A helical minibinder against an archease domain-containing protein

The starting design was a 92-residue minibinder that laid two helices across the surface of an archease domain-containing protein from Acidobacteriota. All structures and changes in binding described here were computed, and none was measured in the laboratory.

Target sequence: MDFEEIEHTADWAFRVRGRSLAKLLENAAHAMAALDGLGSAGKSSVMRETEVEGVDRETLLVNWLNEILYLEQTHREVYDRFHILEVSDTHLRAQFYGCTSGDRVTHIKAATFHNLQIEQTPEGFEATVVLDV

Starting design: SSEEEKKREERRKKGDALVGEIQEVGKEIVAMIQSGKNTWDDEDRLWDQFLDLWDIVQAVEKAEEVTDELLDKQEEVKGEAKALLAELRAKQ

The predicted pose of the binder on its target:
């Protein structure tokens, strides 16, 4: 078994916090990007805008992260800056920025619902997201 | 090659080595974020610093030449990140 096979069979998880739902969603996207690590990117900058829906906050978060992954794969891009422009429990509109992929490769296949619960405390929102790699 | 061409090559090599060092510091920042032991304000500081590291790595990748100004910026951002890590480790 080589190193790359071990990476592809491992699940990754990250913990995320945000003082608002919008900030939680931004931080989750940044955390997902960070888990692939700092790496090389292509020369051309890109910006995209999208809208995402979900039946509740947890579904919205998973659909958001999976939309990012889908757009990265479809367009061969890597995003590293995310701004939530509008948000409710079931809808978001976002702008995000990055570059063409260059020689960078993501290992993340999907964000999952595994044990996902967004907790709301007086300080804000917290969640742990499990990624399929 | 000319003396100027050798200096450009030396700066590129130094810039690439600094990217590697910055990537290692970035891993330390992510590990500290994931520890769950930071205040919410300190976690925000860690994220801001991580994104600054990411920006400088991309700037080096996009540069046709690595200038002394870019090398100085790499050292500055690396130093800021290391200082933040040291500060927060002392609290924990």
């Amino acid at each position: 078994m080589d190193f790359e096979e071990i990476e592809h069979t491992a699940d990754w998880a990250f913990r995320v916090r945000g003082r608002s739902l919008a900030k939680l969603l931004e931080n989750a996207a940044h955390a997902m990007a960070a888990l692939d690590g700092l790496g090389s990117a292509g020369k051309s900058s890109v910006m995209r805008e999208t809208e995402v829906e979900g039946v509740d906050r947890e579904t919205l978060l998973v659909n958001w992260l999976n939309e990012i992954l889908y757009l990265e794969q479809t367009h061969r891009e890597v995003y590293d800056r995310f701004h939530i422009l509008e948000v409710s429990d079931t809808h978001l509109r976002a702008q995000f920025y990055g570059c063409t992929s260059g020689d960078r490769v993501t290992h993340i296949k999907a964000a999952t619902f595994h044990n996902l619960q967004i907790e709301q405390t007086p300080e804000g929102f917290e969640a742990t997201v499990v990624l399929d790699v | 090659s000319s003396e100027e061409e050798k200096k450009r090559e030396e700066r590129r090599k130094k810039g690439d080595a600094l990217v590697g060092e910055i990537q290692e510091v970035g891993k330390e920042i992510v590990a500290m974020i994931q520890s769950g032991k930071n205040t919410w304000d300190d976690e925000d500081r860690l994220w801001d610093q991580f994104l600054d590291l990411w920006d400088i790595v991309q700037a080096v990748e996009k540069a046709e030449e690595v200038t002394d100004e870019l090398l100085d910026k790499q050292e500055e951002v690396k130093g800021e990140a290391k200082a933040l890590l040291a500060e927060l480790r002392a609290k924990q």

The binder's second helix made most of the contacts. At one end, W40 lay against target R17, G18, R19, E123, G124 and E126, while nearby acidic side chains paired with target arginines. In the middle, binder W47, F50, L51 and W54 covered the target's surface from H30 to L38 and reached D80 and R81. At the far end, binder E61 and K62 met the target loop around K43. From the first helix, Q23 and Q34 hydrogen-bonded to the target's backbone.

The W54→L mutant was predicted to outperform the starting design. Tryptophan had rested against target A33, L38 and D80 and hydrogen-bonded to D80, whereas leucine kept only the packing with D80. Among other adjustments, binder D44 gained a salt bridge to target R19, and binder W47 exchanged target A34 for N27. The smaller side chain may have let the helix settle more comfortably. This mutant became the current lead.

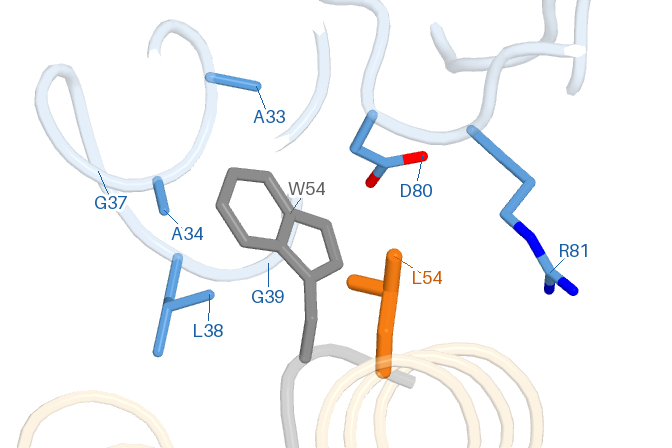
W54→L near target A33, L38, D80 and R81, with the old side chain gray, the new one orange and target residues blue. In every panel, a dashed line is a polar contact in that particular model; the description keeps to bonds found in a majority of the models.

Once W40→D was in the sequence, predicted affinity was far lower than the current lead's, and the binder could not be placed reliably. The replacement removed the broad ring spanning target R17 to R19 and the segment around E123. A carboxylate here may also have been repelled by target E123 and E126. W40 was retained.

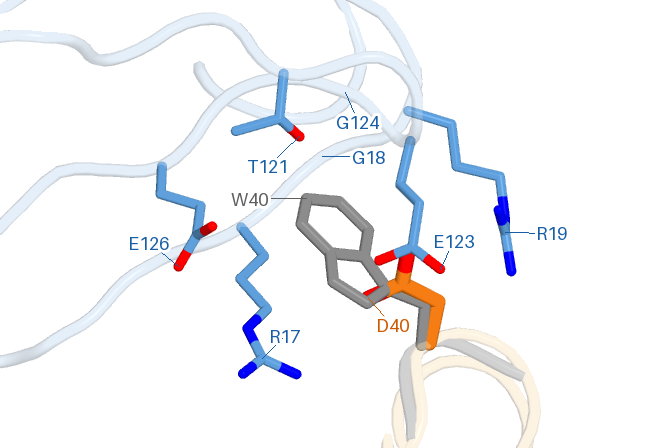
W40→D laid onto the earlier pose, beside target R17, R19, E123 and E126.

K27→Y and N38→Q together left modelled binding about level with the current lead. On the first helix, tyrosine turned a glancing contact with target L38 into packing and a hydrogen bond to its backbone. In the binder's loop, glutamine kept the main-chain hydrogen bond to target R17. The added contact brought no evident benefit, and the pair was not adopted.

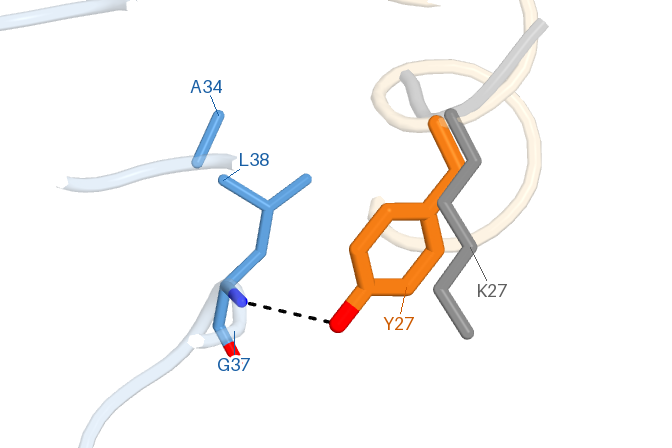
K27→Y beside target A34, G37 and L38.

With L54→R and V57→N, predicted affinity fell sharply. Arginine lay against target L38 and D80 and hydrogen-bonded to the D80 backbone, while asparagine gave up valine's light touch on target G39. Binder W47 also lost target N27. Burying polar groups in place of two aliphatic side chains may have cost more than the new bond returned. Neither replacement was kept.

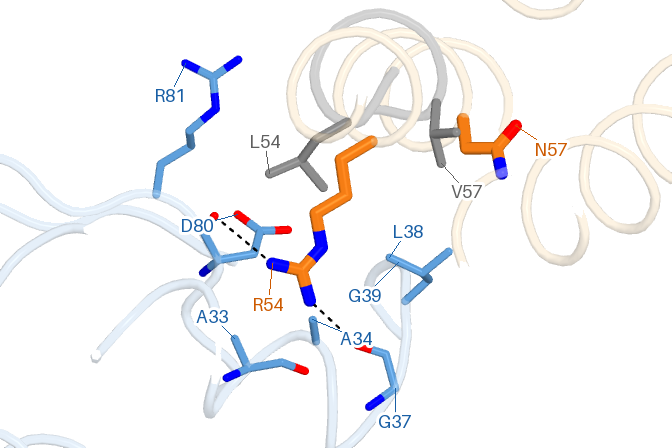
L54→R and V57→N near target L38, G39, D80 and R81.

The computed effect of L54→Y with Q58→F was a large loss of binding. Tyrosine contacted target L38 and D80. One turn along, phenylalanine traded glutamine's hydrogen bond to target D80 for packing against A41 and C99, and binder W47 again lost target N27. Renewed bulk at position 54 or the missing hydrogen bond could have been responsible. The current lead stood.

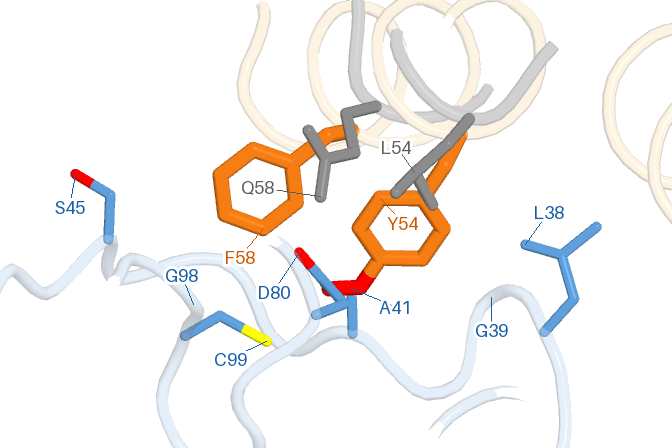
L54→Y and Q58→F near target L38, A41, D80 and C99.

Upon G26→L and W40→D, the complex was predicted to form far less readily, and no dependable arrangement emerged. Binder G26, on the first helix, had only grazed target L38. Since W40→D had done similar damage alone, the leucine's effect could not be read. Both were discarded.

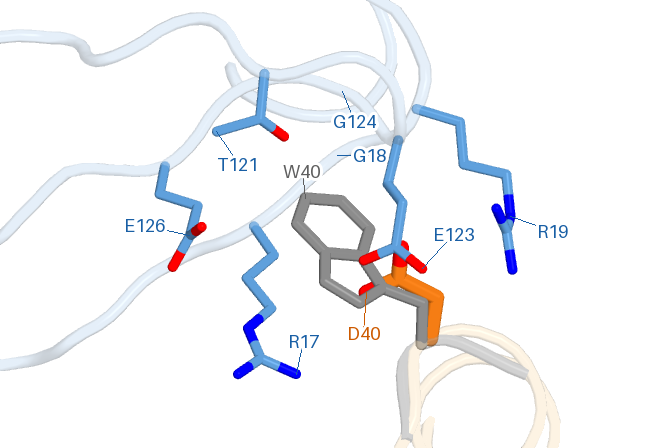
W40→D from the double mutant, laid onto the earlier pose near target R17, R19 and E123.

The W40→F mutant underperformed the current lead in predicted binding. Phenylalanine kept most of tryptophan's partners but no longer reached target E126, and binder D44 lost its salt bridge to target R19. New contacts from binder L51 and L54 did not compensate. The site appeared to reward the full size of the indole, so tryptophan stayed.

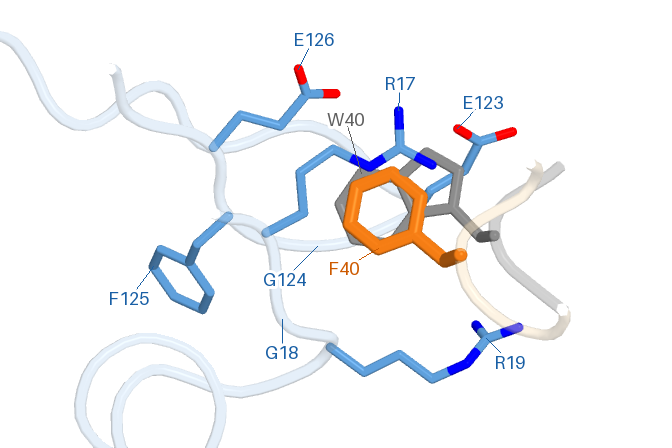
W40→F among target R17 to R19 and E123 to E126.

Once D44→N and L51→Y were introduced, expected affinity was lower. Asparagine still touched target R19 but could not form the salt bridge. Tyrosine left target R81 and hydrogen-bonded to N27 and H30. The binder shifted, and its Q34 lost hold of target F14 and R15. The lost charge and the added bulk could not be judged separately, and neither was carried forward.

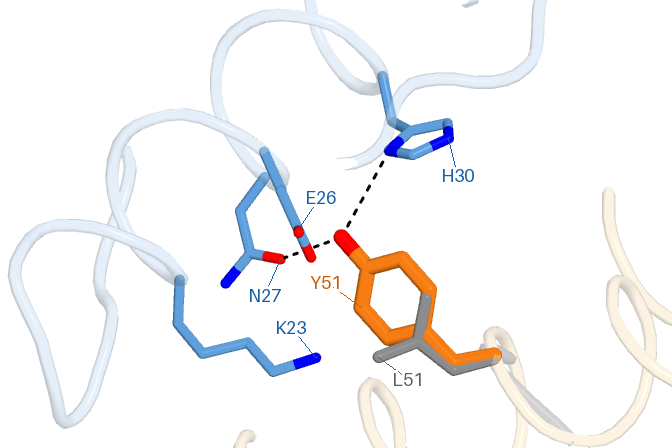
L51→Y near target K23, E26, N27 and H30, with the old binder laid onto the new pose.

W40→L and D41→E brought modelled binding below that of the current lead. Leucine covered target R17 to R19 and E123 but not G124 or E126. Glutamate, despite having the same charge as aspartate, only brushed target R19 where there had been a salt bridge, a reminder that ion pairs depend on geometry. The pair was dropped.

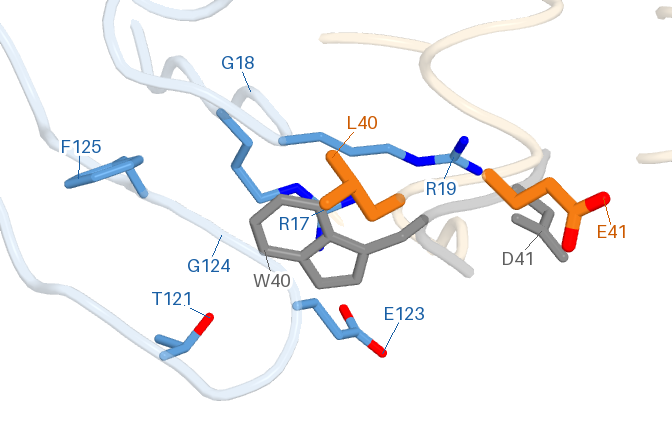
W40→L and D41→E beside target R17, R19, E123 and G124.

With D44→Y, predicted affinity fell steeply, and the binder's placement became uncertain. Aspartate had paired with target R19. Tyrosine removed that charge and may also have crowded the site, since the mutant carrying the smaller asparagine had suffered less. D44 was retained.

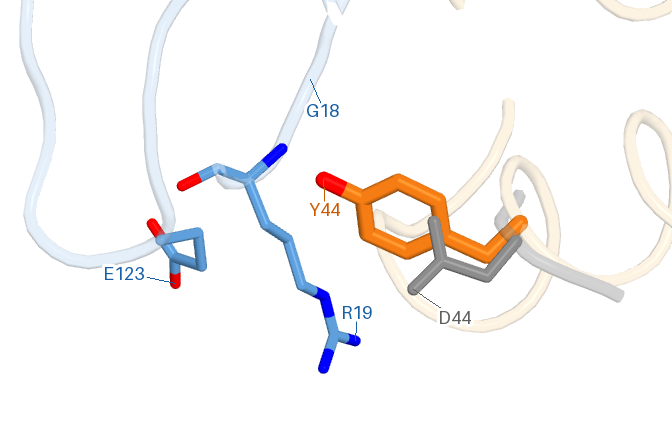
D44→Y beside target G18, R19 and E123.

The computed effect of V30→F was improved engagement of the target. Valine, on the first helix, had reached only target A34, whereas phenylalanine lay against A31, A34 and L35. The ring probably filled spare room over this nonpolar face of the target helix, where short alanine side chains allow a close approach. This mutant, which also carried L54, became the current lead.

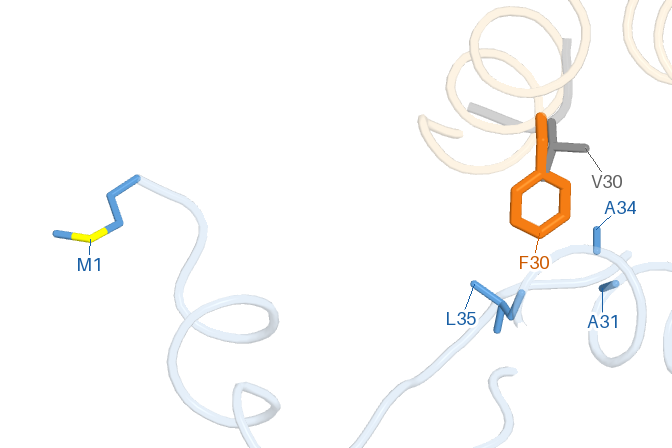
V30→F near target M1, A31, A34 and L35.

Upon L51→A, the complex was expected to form much less readily. Leucine had spanned target H30 and R81, but alanine scarcely reached R81. Binder L54 also lost target D80, and binder K62 lost its hydrogen bond to target S45. Leucine seemed to help seat this part of the second helix, and it was kept.

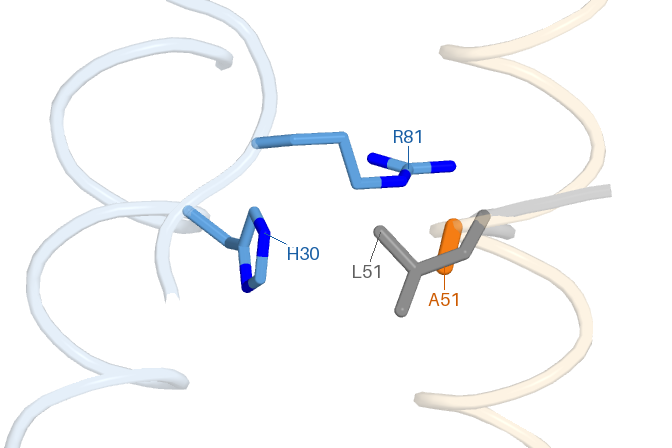
L51→A beside target H30 and R81.

The W47→Q mutant roughly paralleled the current lead in predicted binding. Glutamine kept contact with target N27 while giving up H30 and A31. The contacts did not explain why losing so large a ring from the middle of the interface mattered so little. The current lead was unchanged.

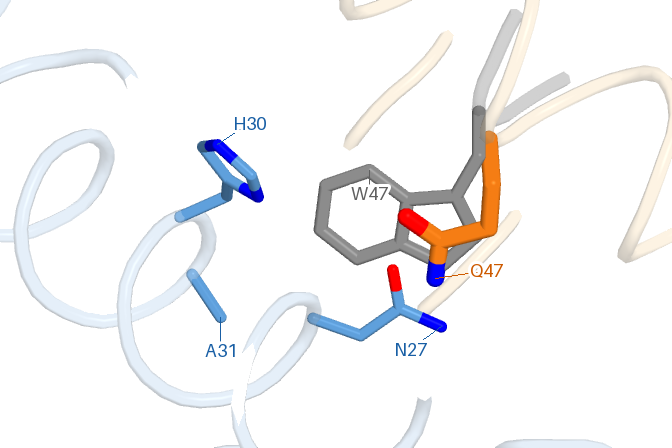
W47→Q beside target N27, H30 and A31.

Once F30→G was in place, computed affinity was far lower. The packing against target A31, A34 and L35 vanished, and binder I33 and E43 lost their polar links to target R15. Glycine presumably left a gap and may also have loosened the first helix. Phenylalanine was retained, having now surpassed both valine and glycine.

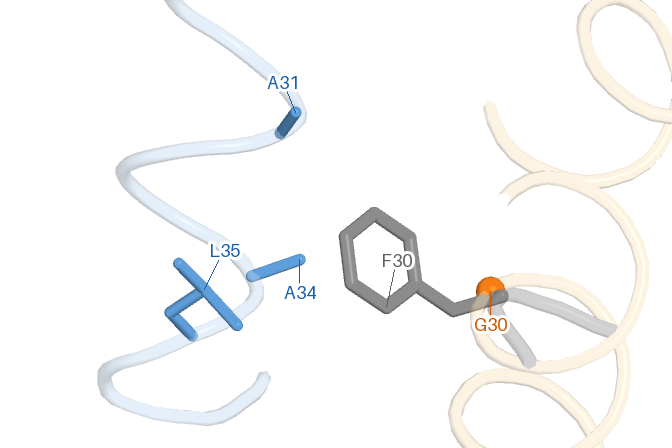
F30→G opposite target A31, A34 and L35.

F50→Y and E61→N together raised modelled binding above that of the current lead. Tyrosine covered target A34 and L38, as phenylalanine had. Asparagine gave up glutamate's hydrogen bond to the backbone of target S40 and only skimmed S40, A41 and K43. These contacts offered no clear reason for the gain, and neither replacement could be credited alone. Both entered the current lead.

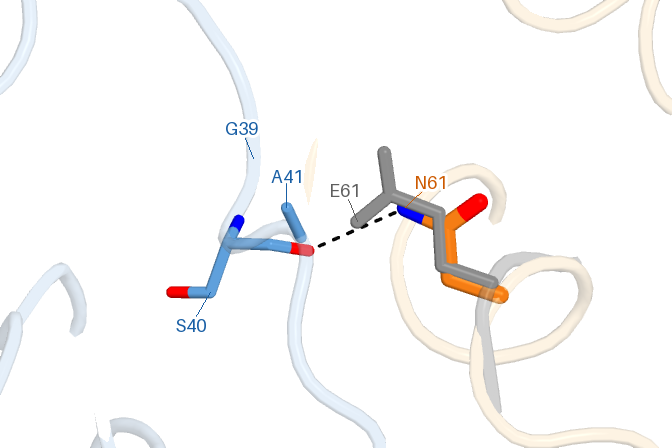
E61→N near target G39, S40 and A41.

With L51→M, predicted affinity stayed about where it was. Methionine spanned target H30 and R81 as leucine did. Set beside the alanine and tyrosine mutants, this suggested that a medium-sized nonpolar side chain suited the position. Leucine remained.

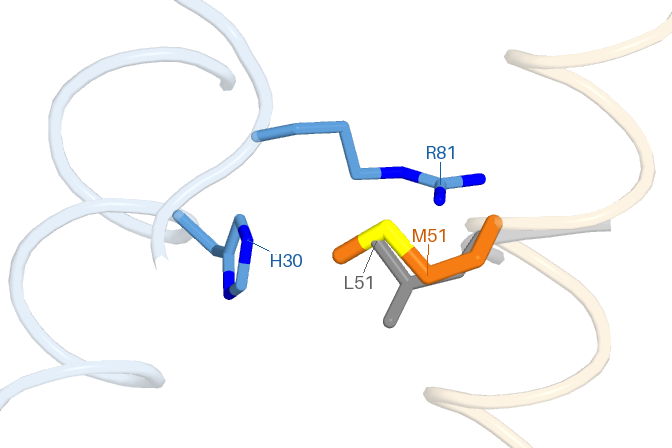
L51→M beside target H30 and R81.

The computed effect of W40→S was reduced engagement of the target. Serine hydrogen-bonded to target E123 but lost tryptophan's packing across R17 to R19 and E123 to E126. A polar contact apparently could not stand in for that covered surface, and the replacement was set aside.

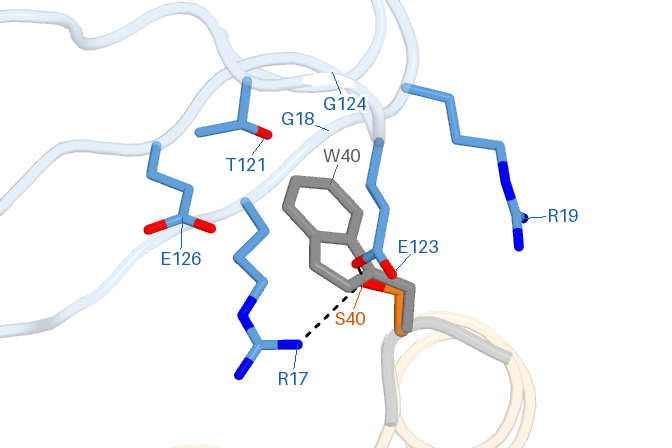
W40→S near target R17, R19, E123 and E126.

Upon Y50→D and D55→Q, the complex was predicted to form far less readily. The binder lost both its ring over target A34 and L38 and the salt bridge from position 55 to target R81. It took a different pose, with D50 meeting target R81 and H83, and Q55 lightly touching target L85 and Q95. A charge was probably ill suited to the original nonpolar patch, although the lost ion pair may have mattered too. Neither was kept.

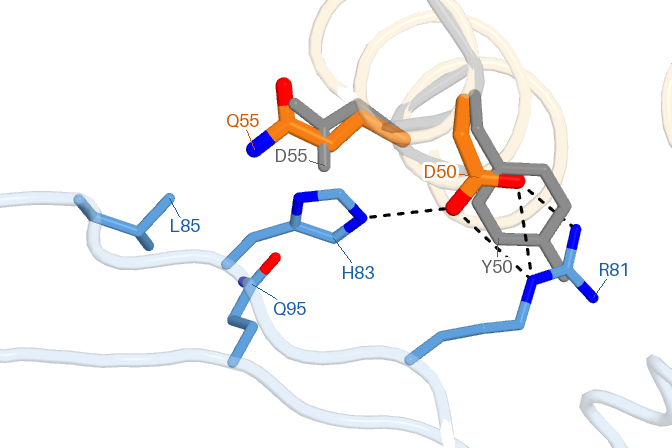
Y50→D and D55→Q near target R81, H83, L85 and Q95, with the old binder laid onto the new pose.

The W40→P mutant fell short of the current lead in predicted binding. Of tryptophan's partners, proline kept only target E123. Proline is often tolerated at the start of a helix, so lost packing seemed a likelier cause than a distorted backbone. Tryptophan stayed.

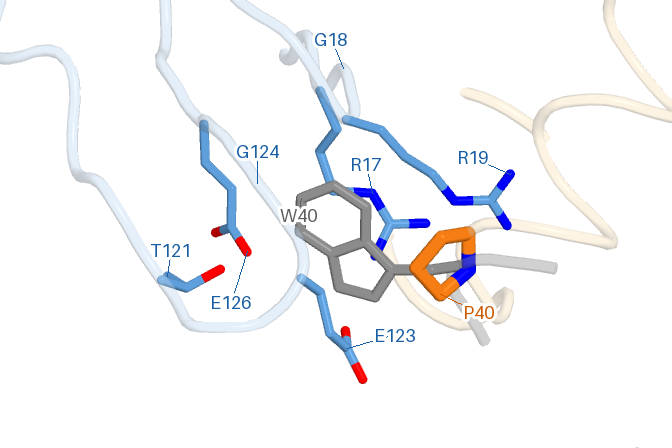
W40→P near target R17, R19, E123 and E126.

The best design of the series carried V30→F, F50→Y, W54→L and E61→N. It was predicted to bind far better than the starting design, and its interface was modelled with confidence.

Final design: SSEEEKKREERRKKGDALVGEIQEVGKEIFAMIQSGKNTWDDEDRLWDQYLDLLDIVQAVNKAEEVTDELLDKQEEVKGEAKALLAELRAKQ

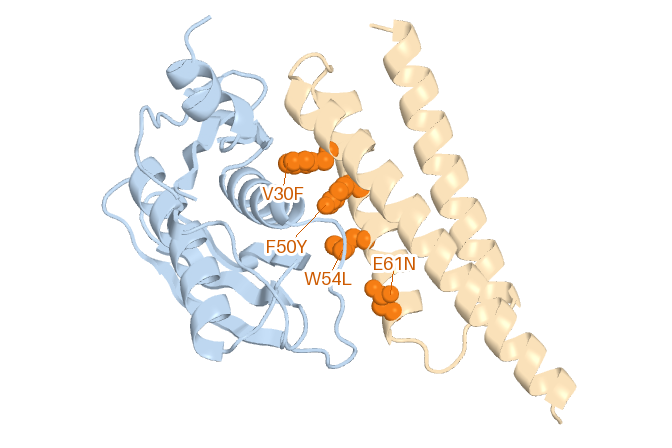
The final complex, with the target pale blue, the binder pale orange and side chains that differ from the start as orange spheres.

Overall, the predictions favored a binder with tryptophan at position 40, across target R17 to R19 and E123 to E126, and phenylalanine at 30, against target A31, A34 and L35. They favored leucine or methionine at 51, against target H30 and R81, and leucine over tryptophan at 54, beside target D80. Aspartate was preferred at 44, facing target R19. Paired replacements gave less direct support to aspartates at 41 and 55, glutamine at 58, and tyrosine at 50 together with asparagine at 61, while position 47 tolerated glutamine. The predictions disfavored smaller side chains at binder positions 30 and 40, especially aspartate at 40, as well as alanine at 51, tyrosine at 44, and the pairs that placed a charge at 50 or 54.